Substitutions in a minibinder against an Imm33 domain protein

The target is the immunity protein Imm33 domain-containing protein from uncultured Capnocytophaga sp.

Target sequence: MTNSICEAFHSAYVPIEENAPVICIGSLSEAPIYGSKITDWDENGEEFSIWYLTFGEEVAEETPEEVLTVTELLQQRPILSDFLHLEADFCFIIEADGSYDVFKDS

Starting binder sequence: SRAERIRALRRRARRVFGGIVEEFLRGGEYEEALREARRAMDRFLRENPDLYQVVKQNYHYHVAMARRAARRR

Structure prediction before any mutation:
């Protein structure tokens, strides 16, 4: 399975569960939206990846992380549905006007 | 607590990475800023191996914001 973002930026299409957690920082209504898919390892040494999303131009130091499910997130920001299927180590920026950039960082 | 450690790490990371980005925006060279940011990230990872995902997130975020600012000029 593929989508236009994964095809355009040469990413494998990664299915994502509706209840998968997403780490969100800032107010979901803000722009730009920065996303980074970060690889981590659990206590058993098993690899997993999780999206970190930052909303807004500037995020105050005291802004808490909030965990939302993919379903909750997409209800508020449906534009993200095209980006969350990117594989690990991809990042994206979505501007208020809907323009975007996608890149892979090491 | 873990939350308190993360907040403290974010505060310090914002000072360090933000300072590097500000110097670039004031007329510094982009490639030098990236090298400094990478060196700072490596230092943070050595100091906080159990919070490497938070360190990486802050590094990538600030570099991404610098990249965005550079393209908008």
């Amino acid at each position: 399975m593929t989508n236009s973002i994964c095809e355009a930026f040469h990413s494998a299409y990664v299915p994502i569960e509706e209840n998968a957690p997403v780490i969100c920082i800032g107010s979901l209504s803000e722009a730009p939206i920065y996303g980074s898919k970060i690889t981590d390892w659990d206590e058993n040494g098993e690899e997993f990846s999780i999206w970190y999303l930052t909303f807004g131009e500037e995020v105050a130091e005291e802004t808490p992380e909030e965990v939302l499910t993919v379903t909750e997130l997409l209800q508020q920001r449906p534009i993200l549905s095209d980006f969350l299927h990117l594989e690990a180590d991809f990042c994206f920026i979505i501007e208020a006007d809907g323009s975007y950039d996608v890149f892979k960082d090491s | 607590s873990r939350a308190e450690r993360i907040r403290a790490l974010r505060r310090r990371a914002r000072r360090v990475f933000g300072g590097i980005v500000e110097e670039f925006l004031r007329g510094g060279e982009y490639e030098e800023a990236l090298r400094e940011a990478r060196r700072a990230m490596d230092r943070f990872l050595r100091e906080n191996p159990d919070l490497y995902q938070v360190v990486k997130q802050n590094y990538h975020y600030h570099v991404a914001m610098a990249r965005r600012a550079a393209r908008r000029r």

All structures and binding effects described here are computed predictions, not experimental measurements.

1. What does R68W, in the binder's third helix, do to the starting design, our first reference? Prediction: The design ranks lower. R68 forms salt bridges with target E57 and E95 and lies against target P32 and I93. Tryptophan is bulky and uncharged, so it cannot keep those bridges, which may contribute. The new complex is too uncertain to show what it touches.

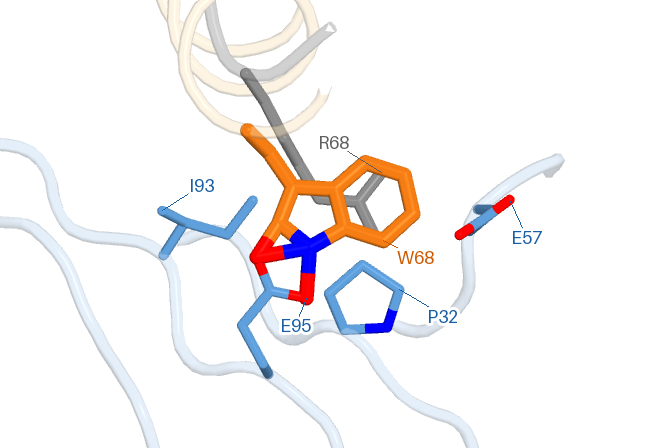
R68W near target P32, E57, I93 and E95, with the old side chain gray, the new one orange and target residues blue. Each close-up shows one of several predicted models, with close polar atoms joined by dashes; the description keeps to bonds found in a majority of the models.

2. How does the binder fare with R14P in the first helix and R68M in the third? Prediction: It comes out behind, with no reliable placement on the target. R14 hydrogen-bonds to the backbone of target V59 and rests on target E61. Proline tends to break helices and methionine gives up the charge at 68, so either could be responsible.

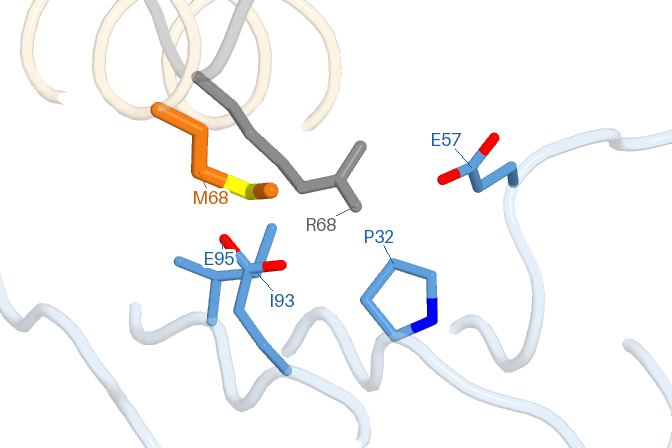
R68M with target P32, E57, I93 and E95.

3. What about R10Q in the first helix, with Y59F and R71Y in the third? Prediction: Predicted affinity is lower, and the binding geometry is uncertain. In the reference, R10 pairs with target E65 and R71 with target D101, while Y59 only grazes target D105. Removing positive charge opposite acidic residues is a plausible cost, though no substitution is isolated.

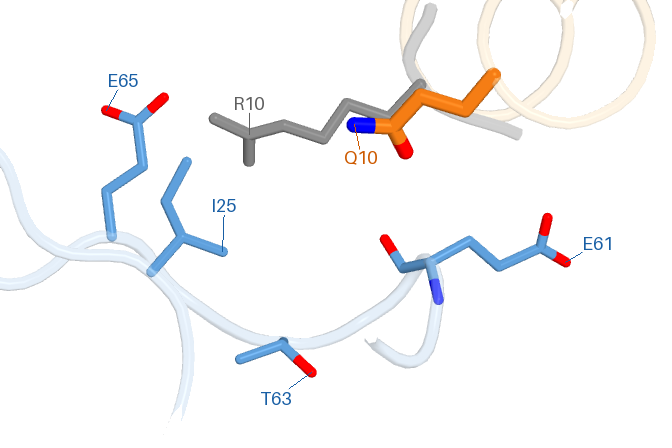
R10Q with target I25, E61, T63 and E65.

4. What if the first helix takes R10Y and R14H together? Prediction: This design underperforms in silico. Both arginines face the target's acidic loop, R10 at E65 and R14 at V59 and E61. Tyrosine is neutral and histidine mostly so, which may weaken the attraction, but the model offers no dependable complex to check.

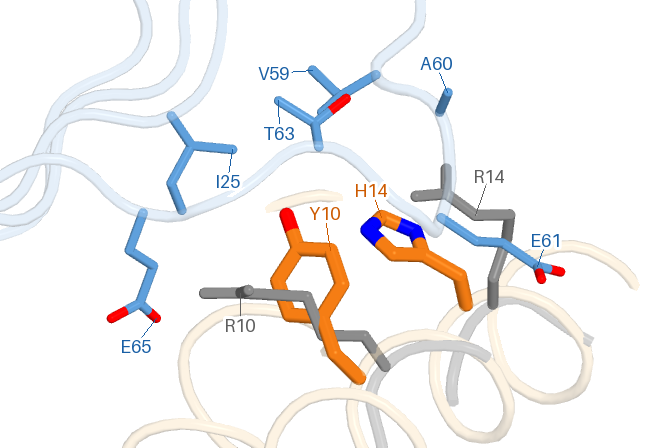
R10Y and R14H, laid onto the reference pose, with target I25, V59, A60, E61, T63 and E65.

5. Where does R14I in the first helix, plus Q53R and R68F in the third, leave the binder? Prediction: It ranks about level, so the reference stays. I14 touches target A60 instead of V59 and E61. F68 gives up the bridges to target E57 and E95 and lies on I93 and D101. Position 53, already against target D40 and Y52, now forms a salt bridge with D40 and reaches F48. Gains may offset losses, and arginine at 68 is evidently not indispensable in this combination.

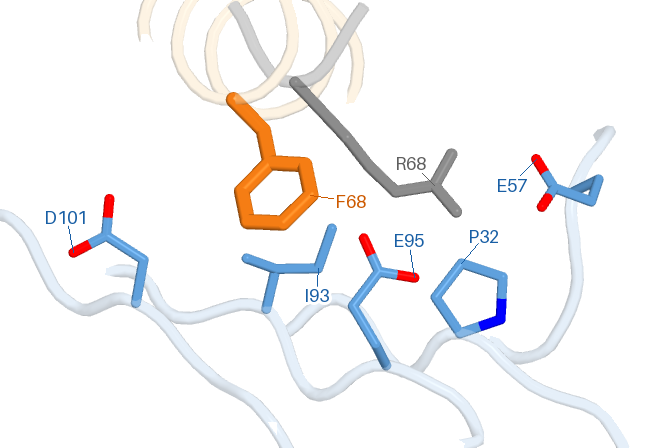
R68F with target P32, E57, I93, E95 and D101.

6. What follows from R11A in the first helix and Y61F in the third? Prediction: Predicted affinity is essentially unchanged, and neither is kept. A11 still touches target E61, without the salt bridge. F61 loses the hydrogen bond to the backbone of target E57, but stays on target Y34 and T54 and adds V59. The ring may matter more than its hydroxyl.

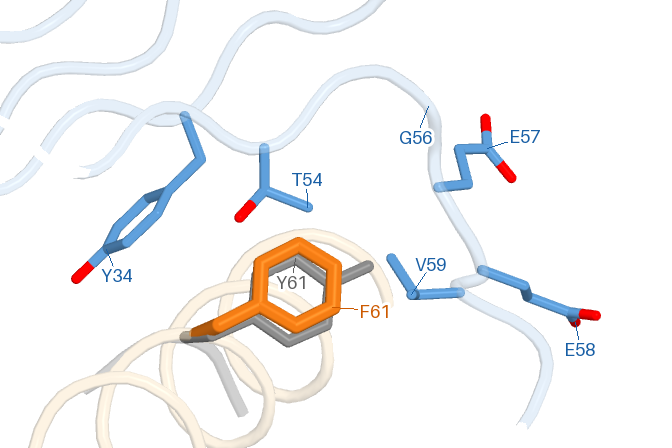
Y61F with target Y34, T54, G56, E57, E58 and V59.

7. How do R14H in the first helix and A64M in the third compare with the reference? Prediction: The design ranks higher and becomes the reference. H14 lets go of target V59 and E61. A64 sits on target Y34, I93 and F103, whereas the longer methionine spans Y34, C91, F92, I93, D101 and V102. Filling this largely hydrophobic strand surface is the likelier source of the gain, although the substitutions arrive together.

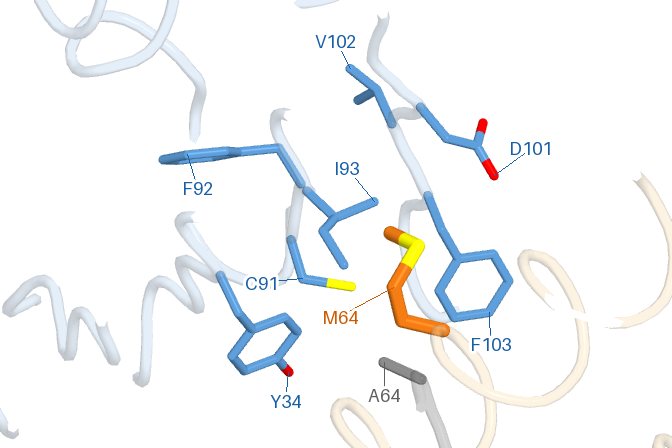
A64M with target Y34, C91, F92, I93, D101, V102 and F103.

8. What happens at that same binder position with M64F? Prediction: The design is predicted to bind far worse. Of methionine's partners, phenylalanine keeps only target I93. The binder shifts, and its R38 and Y59 lose hold of target D105. A rigid ring probably cannot settle where a flexible chain fits, so hydrophobicity alone is not enough.

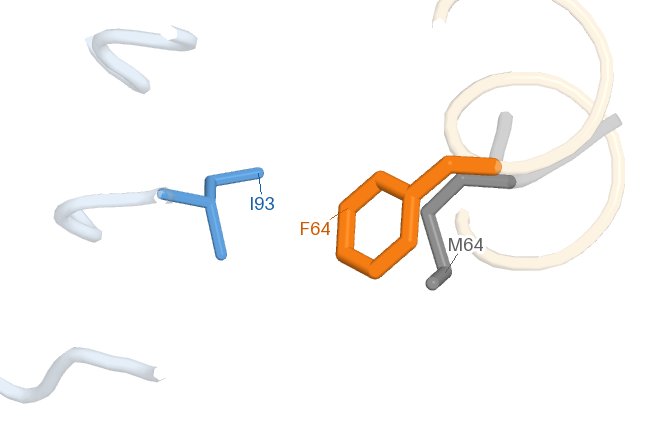
M64F with target I93, the old binder laid onto the new pose.

9. What is the effect of K56P, Q57S and R72K, all along the third helix? Prediction: The design falls far behind and cannot be positioned reliably. K56 bridges to target D105, Q57 covers target I38 and Y52, and R72 scarcely reaches target E95. Proline removes a charge and may kink the main binding helix, while serine is probably too short to replace glutamine. Their shares cannot be separated.

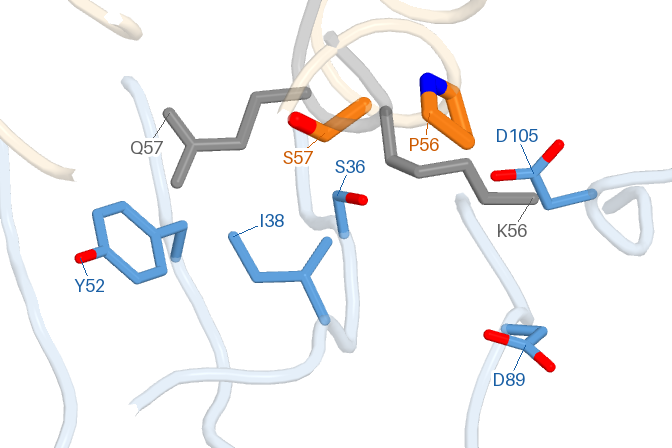
Q57S and K56P with target S36, I38, Y52, D89 and D105.

10. How does the third helix respond to Q53M, M65P and R67Y? Prediction: Predicted affinity is far lower, with no trustworthy complex. Q53 rests on target I38, and M65 brushes target I93. R67 bridges to target D101, hydrogen-bonds to the V102 backbone and lies on F103. A proline beside binder M64 may distort the helix, though tyrosine at 67 could also fit poorly.

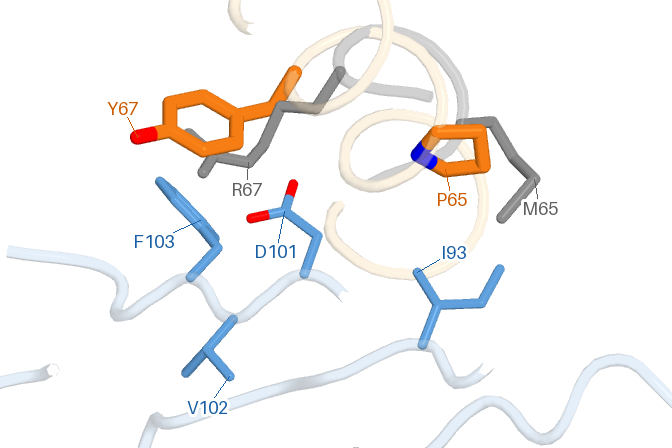
R67Y and M65P, laid onto the reference pose, with target I93, D101, V102 and F103.

11. What comes of Q53V, M64H and R68M in the same helix? Prediction: The design underperforms by a wide margin, and its placement is unresolved. Q53's contact with target I38, M64's hydrophobic seat and R68's bridges to target E57 and E95 are all at stake. Histidine puts a ring at 64, as phenylalanine did, making it a reasonable but unproven suspect.

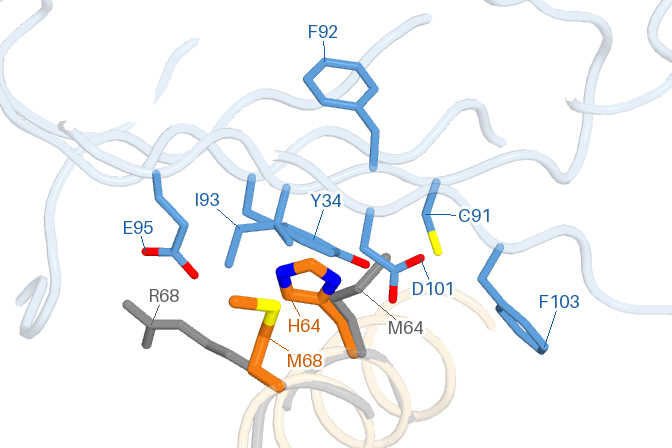
M64H and R68M, laid onto the reference pose, with target Y34, C91, F92, I93, E95, D101 and F103.

12. Where do K56M, Y59H and R68I, again in the third helix, place the design? Prediction: It ranks far lower, without a credible bound arrangement. K56 and Y59 both meet target D105, and R68 pairs with target E57 and E95. Methionine and isoleucine cannot form salt bridges, so the combined loss of charge against this acidic surface may explain the drop.

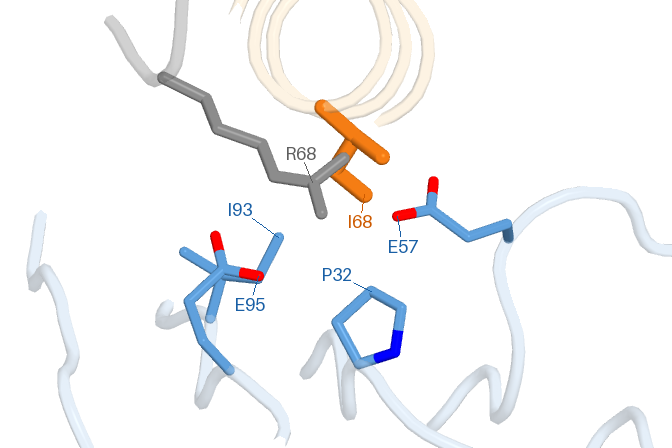
R68I, laid onto the reference pose, with target P32, E57, I93 and E95.

13. What does R67H do on its own in the third helix? Prediction: It comes out far ahead and is the new reference. Arginine's bridge to target D101 and bond to the V102 backbone give way to a histidine that hydrogen-bonds to D101 and lies against I93 and F103. A compact polar ring may suit this boundary between acidic and hydrophobic residues. Contacts elsewhere come and go, and they do not fully explain the size of the gain.

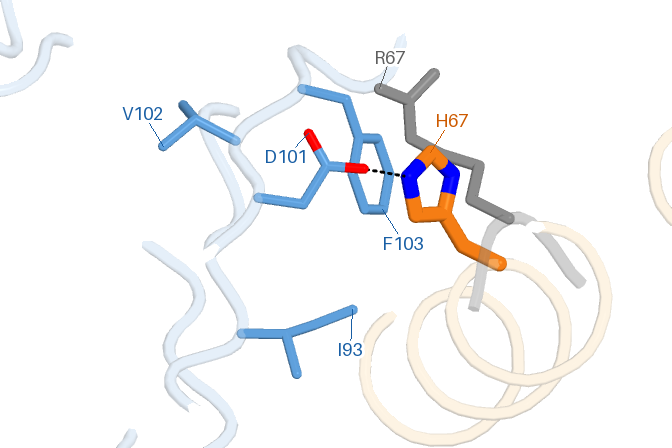
R67H with target I93, D101, V102 and F103.

14. What of E36R in the second helix, with H60R and M65L in the third? Prediction: The design is predicted to bind better, and all three substitutions enter the reference. Binder position 36 has no lasting contact before or after. H60 hydrogen-bonds to target S36 and D105; arginine keeps both partners, forms salt bridges with D89 and D105, and bonds to the K37 and D105 backbones. L65 stays on target Y34 but leaves E58. R60 offers the clearest explanation, though it is not tested alone.

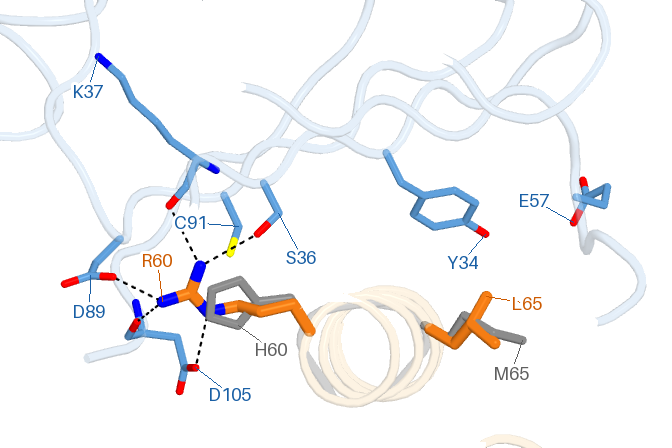
H60R and M65L with target Y34, S36, K37, E57, D89, C91 and D105.

15. How does N58L in the third helix affect the binder? Prediction: It ranks about the same, and N58 stays. Neither side chain makes steady contact with the target, so leucine presumably has no target surface to bury.

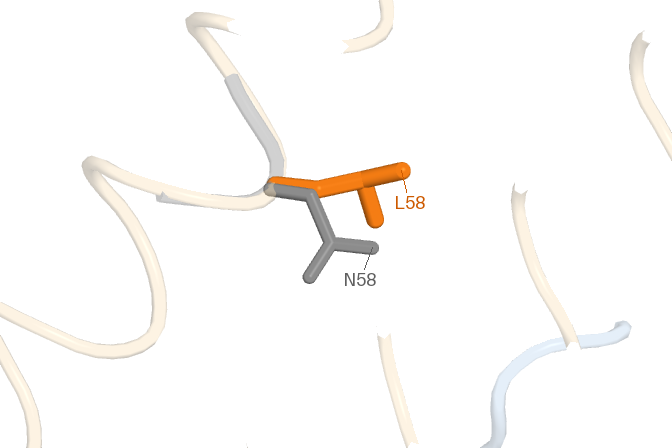
N58L, with no target residue close enough to be drawn.

16. What does H14R, restoring the first helix's original residue, change? Prediction: Predicted affinity hardly moves, and H14 remains. Both residues touch target E61, and arginine recovers the hydrogen bond to the V59 backbone. This indifference supports the inference that A64M drove the gain in design 7.

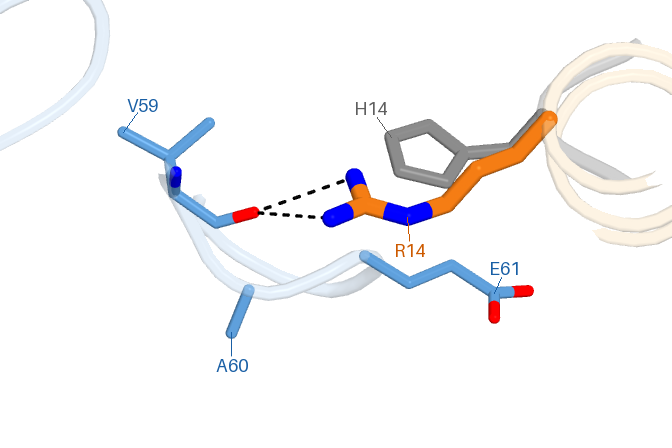
H14R with target V59, A60 and E61.

17. What does Q53M do alone in the third helix? Prediction: The design performs comparably in silico and is not adopted. Methionine stays against target D40 and Y52, trading glutamine's hydrogen bond to Y52 for contact with I38. The exchange looks even, suggesting that the other substitutions caused the drop in design 10.

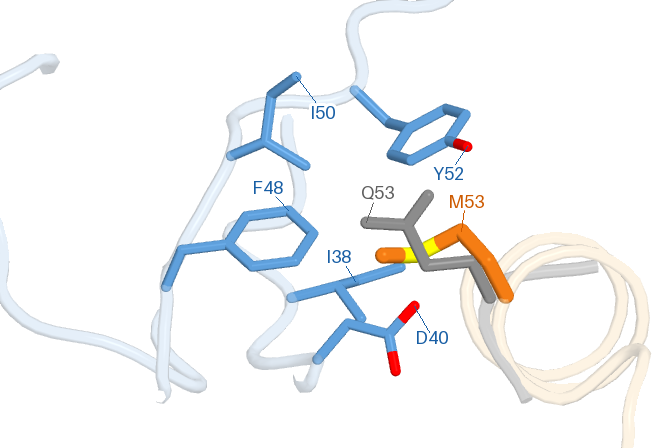
Q53M with target I38, D40, F48, I50 and Y52.

18. What about R71K, near the end of the third helix? Prediction: It comes out neither ahead nor behind, and R71 is retained. Lysine still touches target D101 but lacks the salt bridge. That bridge may add little, or a nearby positive charge may suffice.

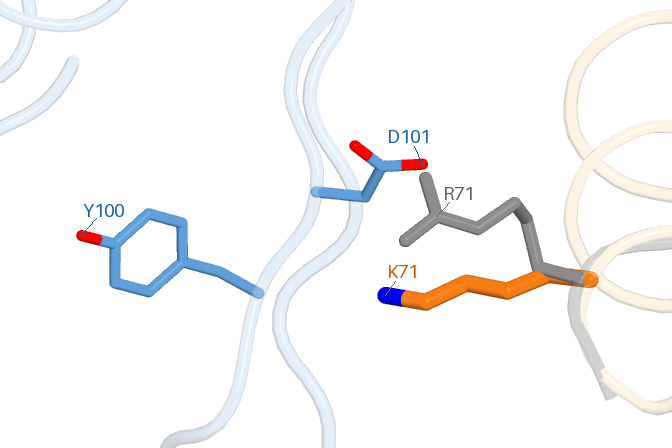
R71K with target Y100 and D101.

The best design overall is design 14, carrying R14H, E36R, H60R, A64M, M65L and R67H. It ranks far higher than the start, and its interface is confidently predicted.

Final binder sequence: SRAERIRALRRRAHRVFGGIVEEFLRGGEYEEALRRARRAMDRFLRENPDLYQVVKQNYRYHVMLAHRAARRR

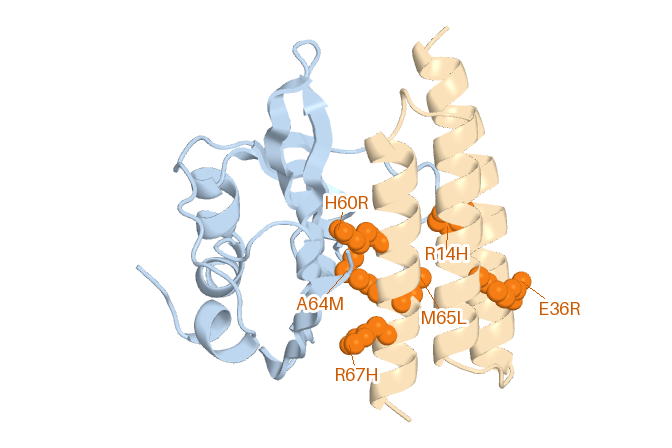
The final complex, with the target pale blue, the binder pale orange and side chains that differ from the start as orange spheres.

What does this target want from a binder? The predictions favor an unbroken third helix lying across the target's strands. At binder position 64 they favor flexible methionine, which finally sits on target Y34, G35, S36, C91 and F103. At 67 they favor histidine, bonding to target D101 beside F103, the only gain traced to a single substitution. Arginine appears to suit 60, facing target D89 and D105, and 68, facing E57 and E95. An aromatic ring at 61 covers target T54 and V59, and Q57 covers target I38 and Y52.

Binder positions 11, 14, 53, 58 and 71 accept some substitutions with little predicted effect. The predictions argue against phenylalanine at 64 and tryptophan at 68. Less directly, because these changes come in combinations, they also argue against helical prolines and against stripping several positive charges from the face that meets this acidic target.